Client: The target is a PIN family toxin from a Bacteroidota toxin-antitoxin system: MPHPGRLRLVVDTNIISYLLTSSFTSLVNGWRTGRFVVLFSEPQINELLDVLSRPRIRNRVPERIANTFITALRRNATRVETTSIVDVCRDKKDNFLLALAQDGLADLLITGDENLLVVERFGGTIILSPSEFTSAFN

The starting design is a 63-residue minibinder: EELSEEELERRFERIARRIKNPELRRIFRSLFELAMEERRRNDNSSDYRTLMFILFIFAVAFA

The two are predicted to dock like this:
Amino acid sequence: MPHPGRLRLVVDTNIISYLLTSSFTSLVNGWRTGRFVVLFSEPQINELLDVLSRPRIRNRVPERIANTFITALRRNATRVETTSIVDVCRDKKDNFLLALAQDGLADLLITGDENLLVVERFGGTIILSPSEFTSAFN
Amino acid sequence: EELSEEELERRFERIARRIKNPELRRIFRSLFELAMEERRRNDNSSDYRTLMFILFIFAVAFA
Repeated sequence: MPHPGRLRLVVDTNIISYLLTSSFTSLVNGWRTGRFVVLFSEPQINELLDVLSRPRIRNRVPERIANTFITALRRNATRVETTSIVDVCRDKKDNFLLALAQDGLADLLITGDENLLVVERFGGTIILSPSEFTSAFN
Repeated sequence: EELSEEELERRFERIARRIKNPELRRIFRSLFELAMEERRRNDNSSDYRTLMFILFIFAVAFA
């Protein structure tokens, strides 16, 4: 039986701007209220922390606000240690997203990348475009 | 597929207006401008994508 409750999402960072602007209410409210959990890898989290530490960004974001980001991330995102080796796609970044989805037991992987979309389904993970996600879960 | 900078600006301004605290709203707008600077330099930049992720978390936390 599938687990009732939270849908586990991997979101390709390439389309976050599209989802934020086209599905803002659904996605943000779902994430905030726990209908969705968004899965992140340690490299993604480490890159976020690295970028926040750079002078151009740090000078614009007070430390207290940066700490609030980290708290919000920990509250709303699930960290996944990726251990699977995936070699389905030619692009290494696409294979990394599939490994994250597999190891994180993702229900959905949301992407605009045709190389991922043609896979349609990877194990228990359904691969959707942003518009398919919006239509199905708005 | 990819939205123009003008379209992104209009949409991110709608998100910014949902942030009630003026300091947080100014920071959100400032981070958006940095993201656009990175996109103009290199639209496949990891810094651009990470800034979009930061804006996403900011929206979840504050909008």

What does the site look like?

Consultant: It is largely helical. The binder's third helix lies along a hydrophobic surface that includes target Trp31, Phe40, Leu48 and Phe69. Its second helix faces target Val61, Ile65 and a basic rim of Arg56, Arg60 and Arg64, while its first sits near target Leu20. All structures and effects on binding here are a model's educated guesses, not measurements.

Client: Which direction does binding move with S46R and V60A?

Consultant: It is predicted to stay flat. In the third helix, Arg46 adds a salt bridge to target Glu47, and Ala60 keeps valine's contacts with target Val28, Trp31 and Arg32. The bridge may be too exposed to matter. The starting design remains the incumbent, the best so far and the parent of the next mutant.

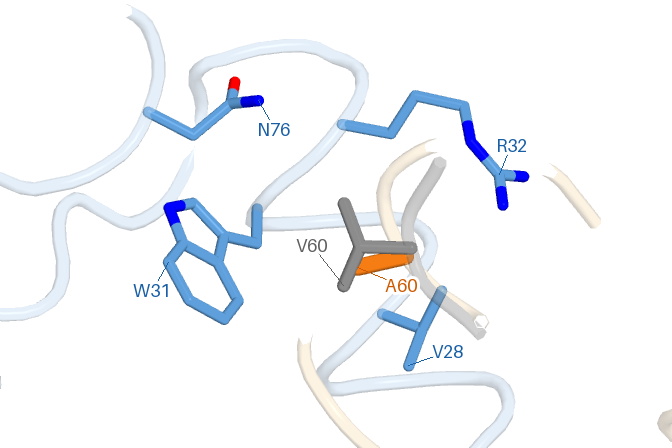
V60A beside target Val28, Trp31 and Arg32, with the old side chain gray, the new one orange and target residues blue. Each close-up shows one of several predicted models, with close polar atoms joined by dashes; the description keeps to bonds found in a majority of the models.

Client: What does F12Y do to the strength of the complex?

Consultant: Nothing notable, as modelled. This first-helix position trades packing against target Leu20 for a hydrogen bond to target Ser17. Meanwhile, binder Arg49 loses its hydrogen bond to target Asn14, so the changes may cancel.

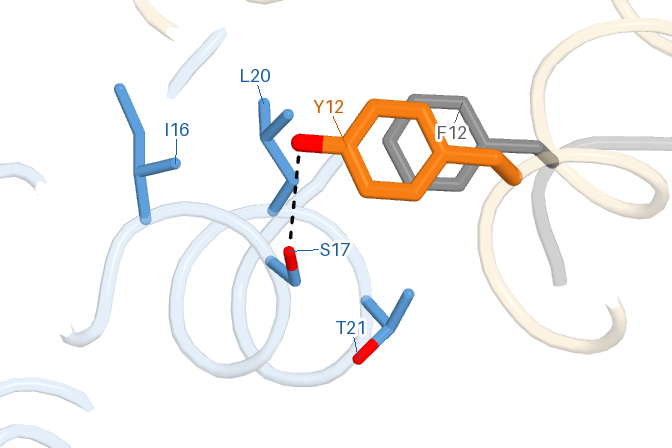
F12Y near target Ser17 and Leu20.

Client: Do S30Q, E38A, S46P and T50I cost us anything in binding?

Consultant: No, predicted binding holds. Binder Ile50 adds contact with target Glu47, while Ala38 gives up a salt bridge to target Arg56. Binder positions 30 and 46 have little or no contact either way.

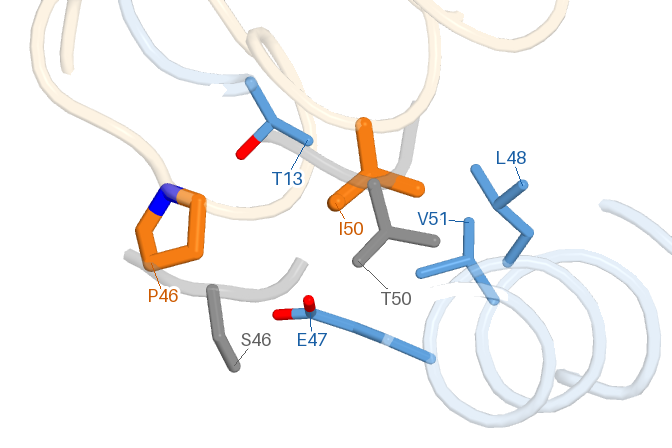
T50I and S46P with target Glu47, Leu48 and Val51.

Client: Would I27T with F53Q be a step backward?

Consultant: No, it is a large predicted step forward, and this mutant becomes the incumbent. In the second helix, Thr27 keeps target Val61 and Ile65 but releases Pro62. In the third, Gln53 keeps target Ile16 and Leu48 and exchanges Phe40 for Thr13. Smaller, more polar side chains may fit more comfortably, but the contacts don't explain so large a gain, and neither substitution can claim it alone.

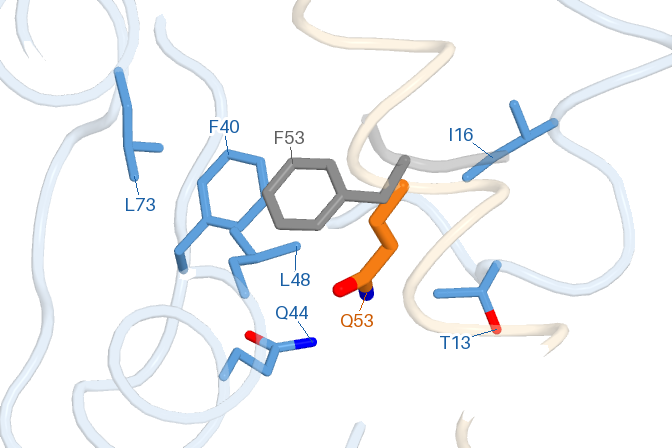
F53Q among target Thr13, Ile16, Phe40 and Leu48.

Client: Does L34F with I57L weaken binding?

Consultant: Yes, in the prediction it does. Binder Phe34 adds contact with target Arg56, and binder Leu57 swaps target Leu73 for Trp31. A rigid ring may sit awkwardly among the rim's arginines, though either substitution could be responsible.

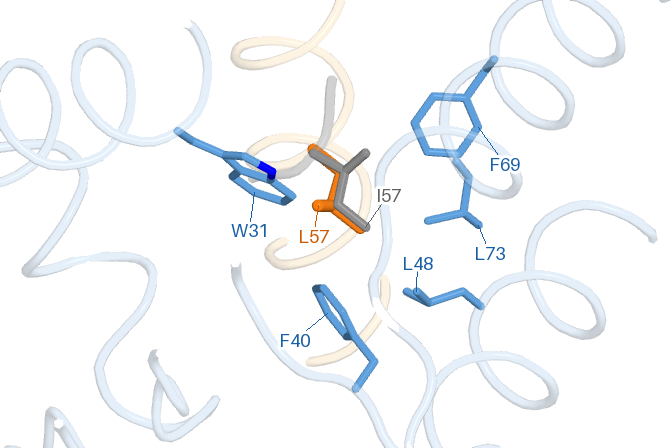
I57L among target Trp31, Phe40, Phe69 and Leu73.

Client: Which way does binding move with L34Q and R49Y?

Consultant: Nowhere much, by the model. Binder Gln34 preserves leucine's packing and adds a hydrogen bond to target Arg60, while Tyr49 settles against target Asn14. The rim seems to accept a flexible polar residue, but the extra contacts bring no net gain.

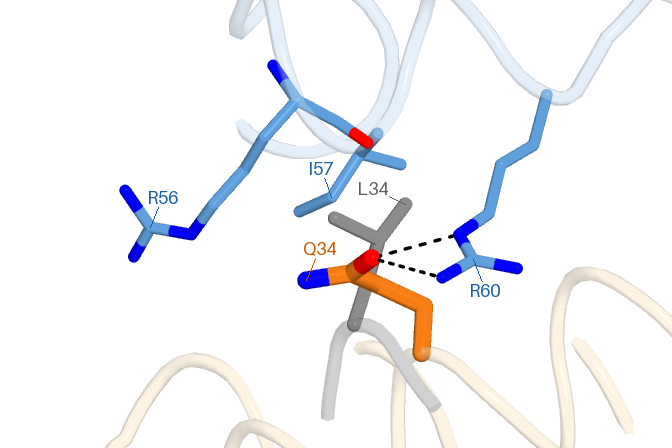
L34Q beside target Arg56, Ile57 and Arg60.

Client: What does A61G do to the strength of the complex?

Consultant: It is expected to weaken it. Binder Ala61, near the end of the third helix, only grazes target Ala72, and glycine loses even that. Glycine also makes helices less stable, so fraying may contribute.

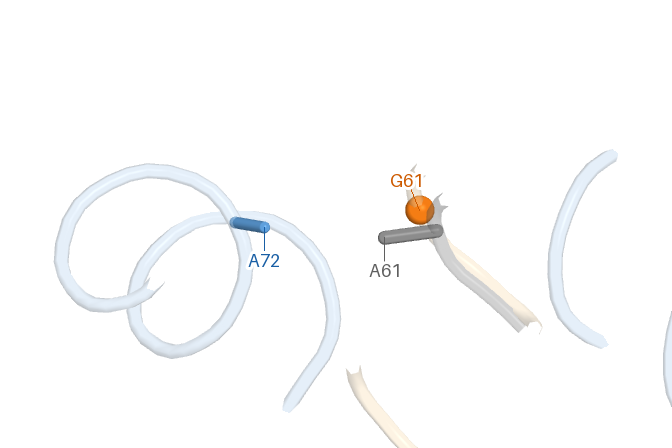
A61G opposite target Ala72.

Client: Does D47E cost us any binding?

Consultant: No, it gains predicted binding and joins the incumbent. Binder Asp47 pairs with target Arg54 but sits near a like charge, the target's own Glu47. Glutamate, one carbon longer, bridges to both target Arg54 and Arg56 and touches target Ile57. Better reach and less repulsion probably outweigh the loss of binder Glu38's bridge to Arg56.

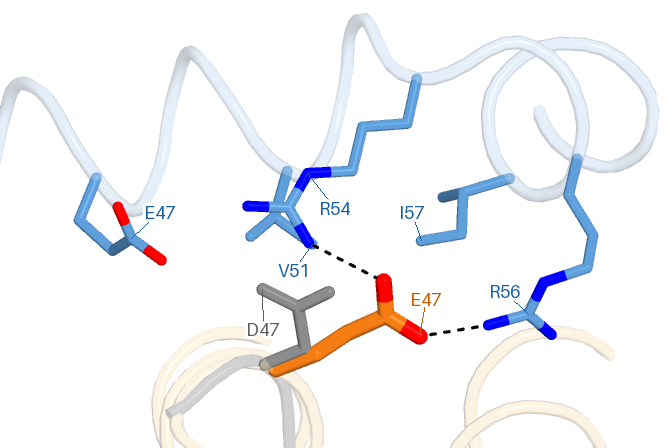
D47E with target Glu47, Arg54, Arg56 and Ile57.

Client: Would A63I be a step backward?

Consultant: More like standing still, the model suggests. The binder's last residue gains a backbone hydrogen bond to target Arg32 as binder Ala59 loses one, and the larger side chain finds no steady packing.

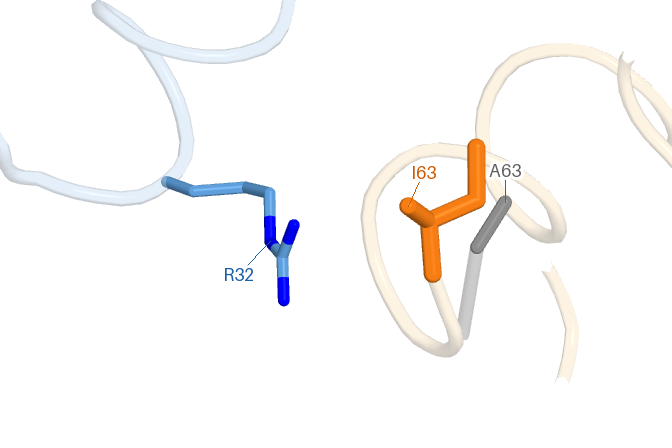
A63I near target Arg32.

Client: Does T50V weaken binding?

Consultant: No, computed binding looks unaffected. Valine has nearly threonine's shape and rests against the same target residues, Glu47, Leu48 and Val51. The hydroxyl appears dispensable.

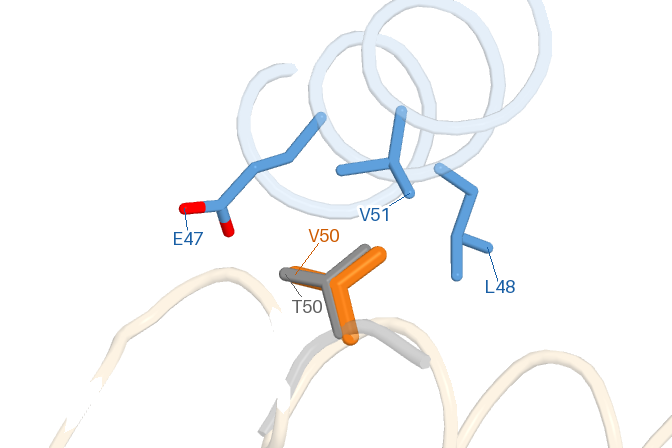
T50V against target Glu47, Leu48 and Val51.

Client: Which direction does binding move with R11Q, I15W, A61Y and F62S?

Consultant: Downward, in the prediction. Binder Gln11 keeps target Thr21, Trp15 adds a hydrogen bond to the backbone of target Leu20, and Tyr61 makes one to target Asn76. However, Ser62 abandons phenylalanine's packing against target Thr68 and Ala72. That loss is a plausible cause, though it isn't isolated.

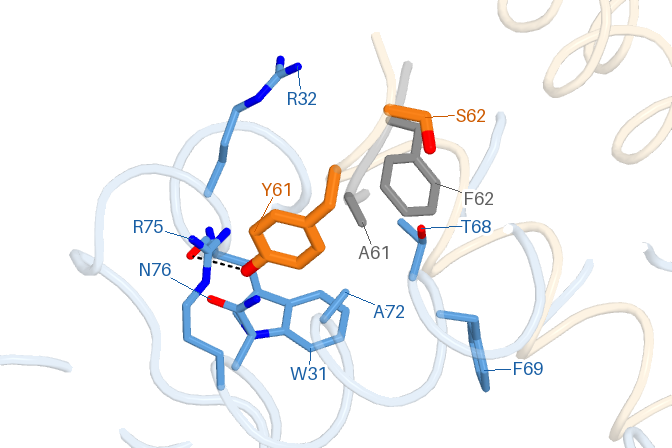
A61Y and F62S near target Thr68, Ala72 and Asn76.

Client: What do F12I, E47Q, T50F and I54K do to the strength of the complex?

Consultant: They are predicted to weaken it severely. The mutant has no reliable placement on the target, so only the old contacts can guide us. Binder Ile54 sits among target Leu48, Val51, Leu52 and Phe69, where lysine would probably bury a charge. E47Q also removes the charge that pairs with target Arg54 and Arg56, while the other two alter packing positions. The blame can't be apportioned.

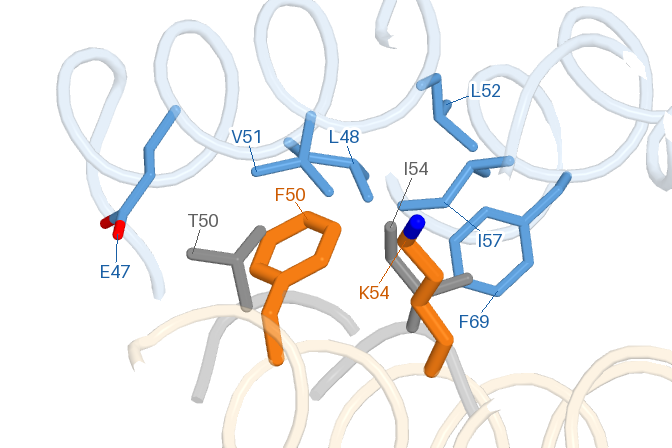
I54K and T50F with target Leu48, Val51, Leu52 and Phe69.

Client: Does V60A alone cost us anything?

Consultant: No cost is predicted. Alanine still meets target Val28 and Trp31, and the hydrogen bond to target Arg32 comes from the backbone, so valine's extra bulk seems unnecessary. The incumbent stays as it is.

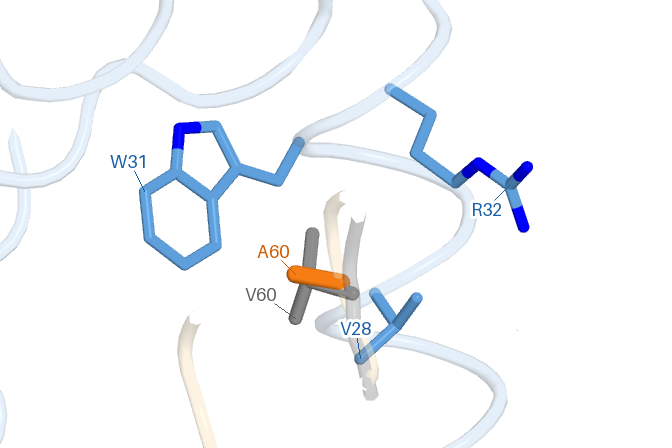
V60A beside target Val28, Trp31 and Arg32.

Client: Would E23Q, L31I, E37L and F58V be a step backward?

Consultant: Yes, modelled binding worsens. The second helix loses two salt bridges, from Glu23 to target Arg64 and from Glu37 to target Arg56. Binder Ile31 and Val58 pick up target Phe69, while binder Ile54 and Ile57 lose it. Lost charge pairing, disturbed packing or both could be at work.

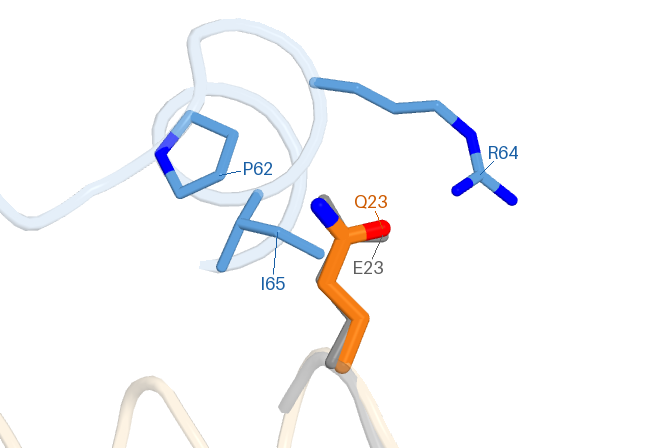
E23Q near target Pro62, Arg64 and Ile65.

Client: Do S30I, I57L, V60A and A61L weaken binding?

Consultant: No, they strengthen it in the model, and all four enter the incumbent. Where binder Ala61 only brushes the surface, Leu61 nestles against target Phe69, Ala72, Leu73 and Asn76. Binder Ile30 and Leu57 keep their predecessors' partners, and Ala60 trades target Val28 for Phe24. Since V60A alone is neutral, filling hydrophobic space at position 61 is an attractive explanation, but no mutant separates it from the rest.

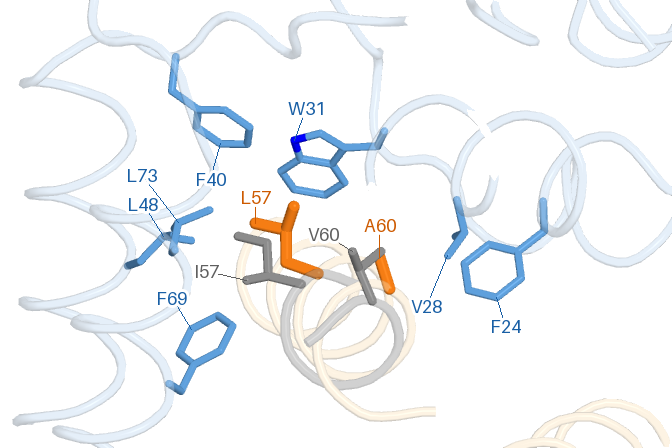
I57L and V60A with target Phe24, Trp31, Phe40, Phe69 and Leu73.

Client: Which way does binding move with F56L and F62W?

Consultant: Downward, as computed. Binder Phe56 is surrounded by target Val11, Thr13, Ile15, Tyr18, Phe24 and Leu27, whereas leucine reaches only target Leu19. Binder Trp62 keeps phenylalanine's partners. That points toward an underfilled pocket at position 56, although tryptophan's bulk could also hurt.

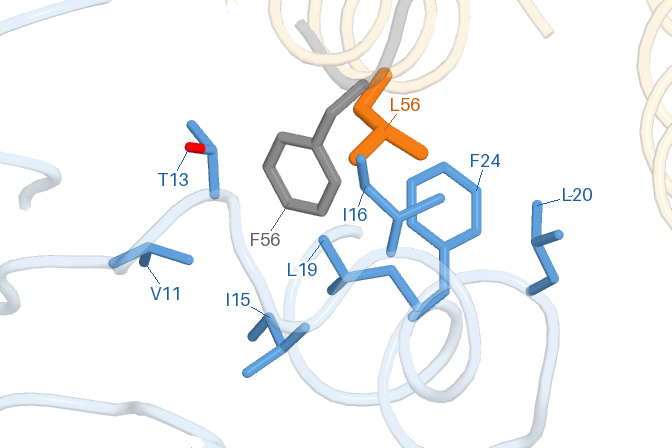
F56L among target Val11, Ile15, Leu19 and Phe24.

Client: What do T50I and Q53F do to the strength of the complex?

Consultant: Nothing notable is predicted. Binder Ile50 keeps its packing but loses a hydrogen bond to target Glu47, while Phe53 regains target Phe40 and Leu48. Phenylalanine returns without evident penalty in this setting, which cautions against crediting the earlier large gain to Gln53 alone.

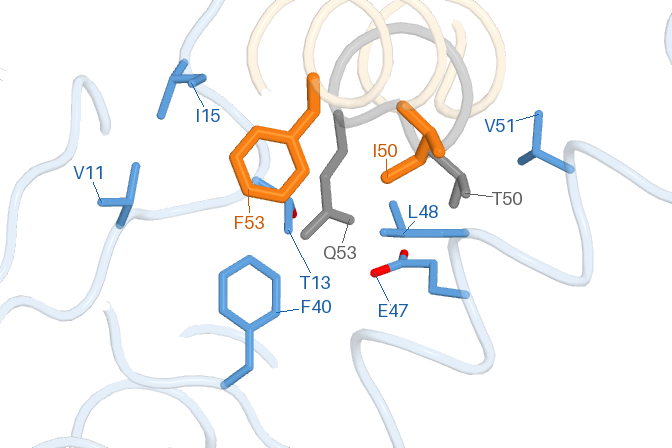
T50I and Q53F with target Thr13, Phe40, Glu47 and Leu48.

Client: Do E38D, R41K, N42D and A59G cost us any binding?

Consultant: No, it is expected to hold. Binder Asp38 keeps the salt bridge to target Arg56, Lys41 avoids arginine's close approach to that like charge, and loop position 42 stays clear of the target. Binder Gly59 loses packing against target Phe24. These effects may be small or may offset one another.

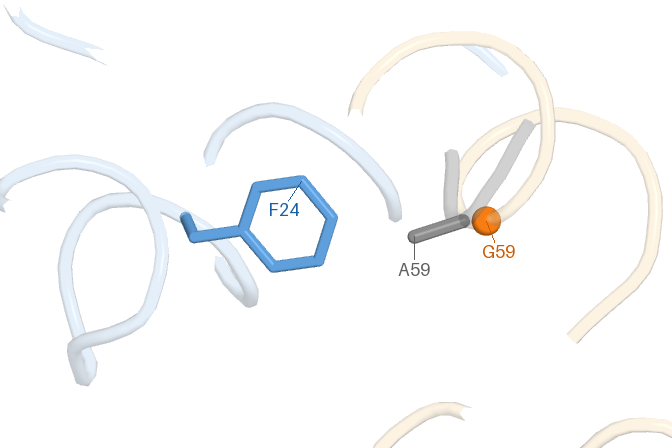
A59G beside target Phe24.

Client: Which design comes out best overall?

Consultant: The incumbent carrying I27T, S30I, D47E, F53Q, I57L, V60A and A61L, which is predicted to bind far better than the start: EELSEEELERRFERIARRIKNPELRRTFRILFELAMEERRRNDNSSEYRTLMQILFLFAALFA

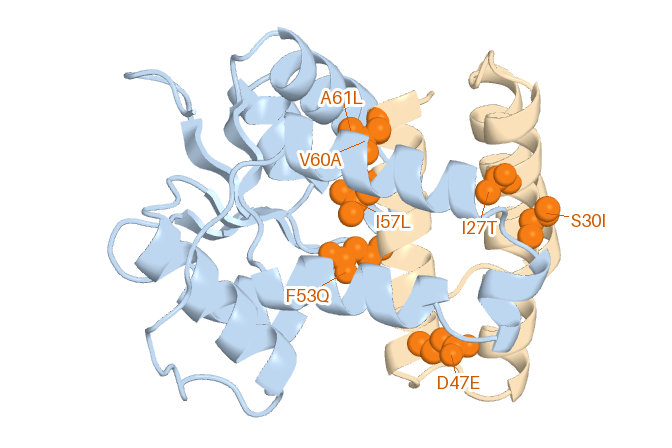
The final complex, with the target pale blue, the binder pale orange and side chains that differ from the start as orange spheres.

Client: So what does this target want from a binder?

Consultant: The predictions favor a hydrophobic third helix with acidic residues alongside. On the binder, that means aliphatic Ile54, Leu57 and Leu61 around target Phe69, aromatic Phe58 and Phe62 nearby, and Phe56 in the pocket by target Ile15 and Phe24. At the rim, the clearest single lesson is binder Glu47, long enough to reach target Arg54 and Arg56. Binder Glu23 and Glu37 supply further charge pairs. Thr27 and Gln53 are favored together, though their separate roles are unresolved.

There is latitude at binder position 50, which accepts threonine, valine or isoleucine, and at 60, where alanine suffices. Extra polar contacts at the edges bring little predicted benefit. The predictions disfavor glycine at 61 and, less certainly because the substitutions come in groups, a charge at 54, a smaller residue at 56 or 62, an aromatic ring at 34, and removal of the acids at 23, 37 and 47.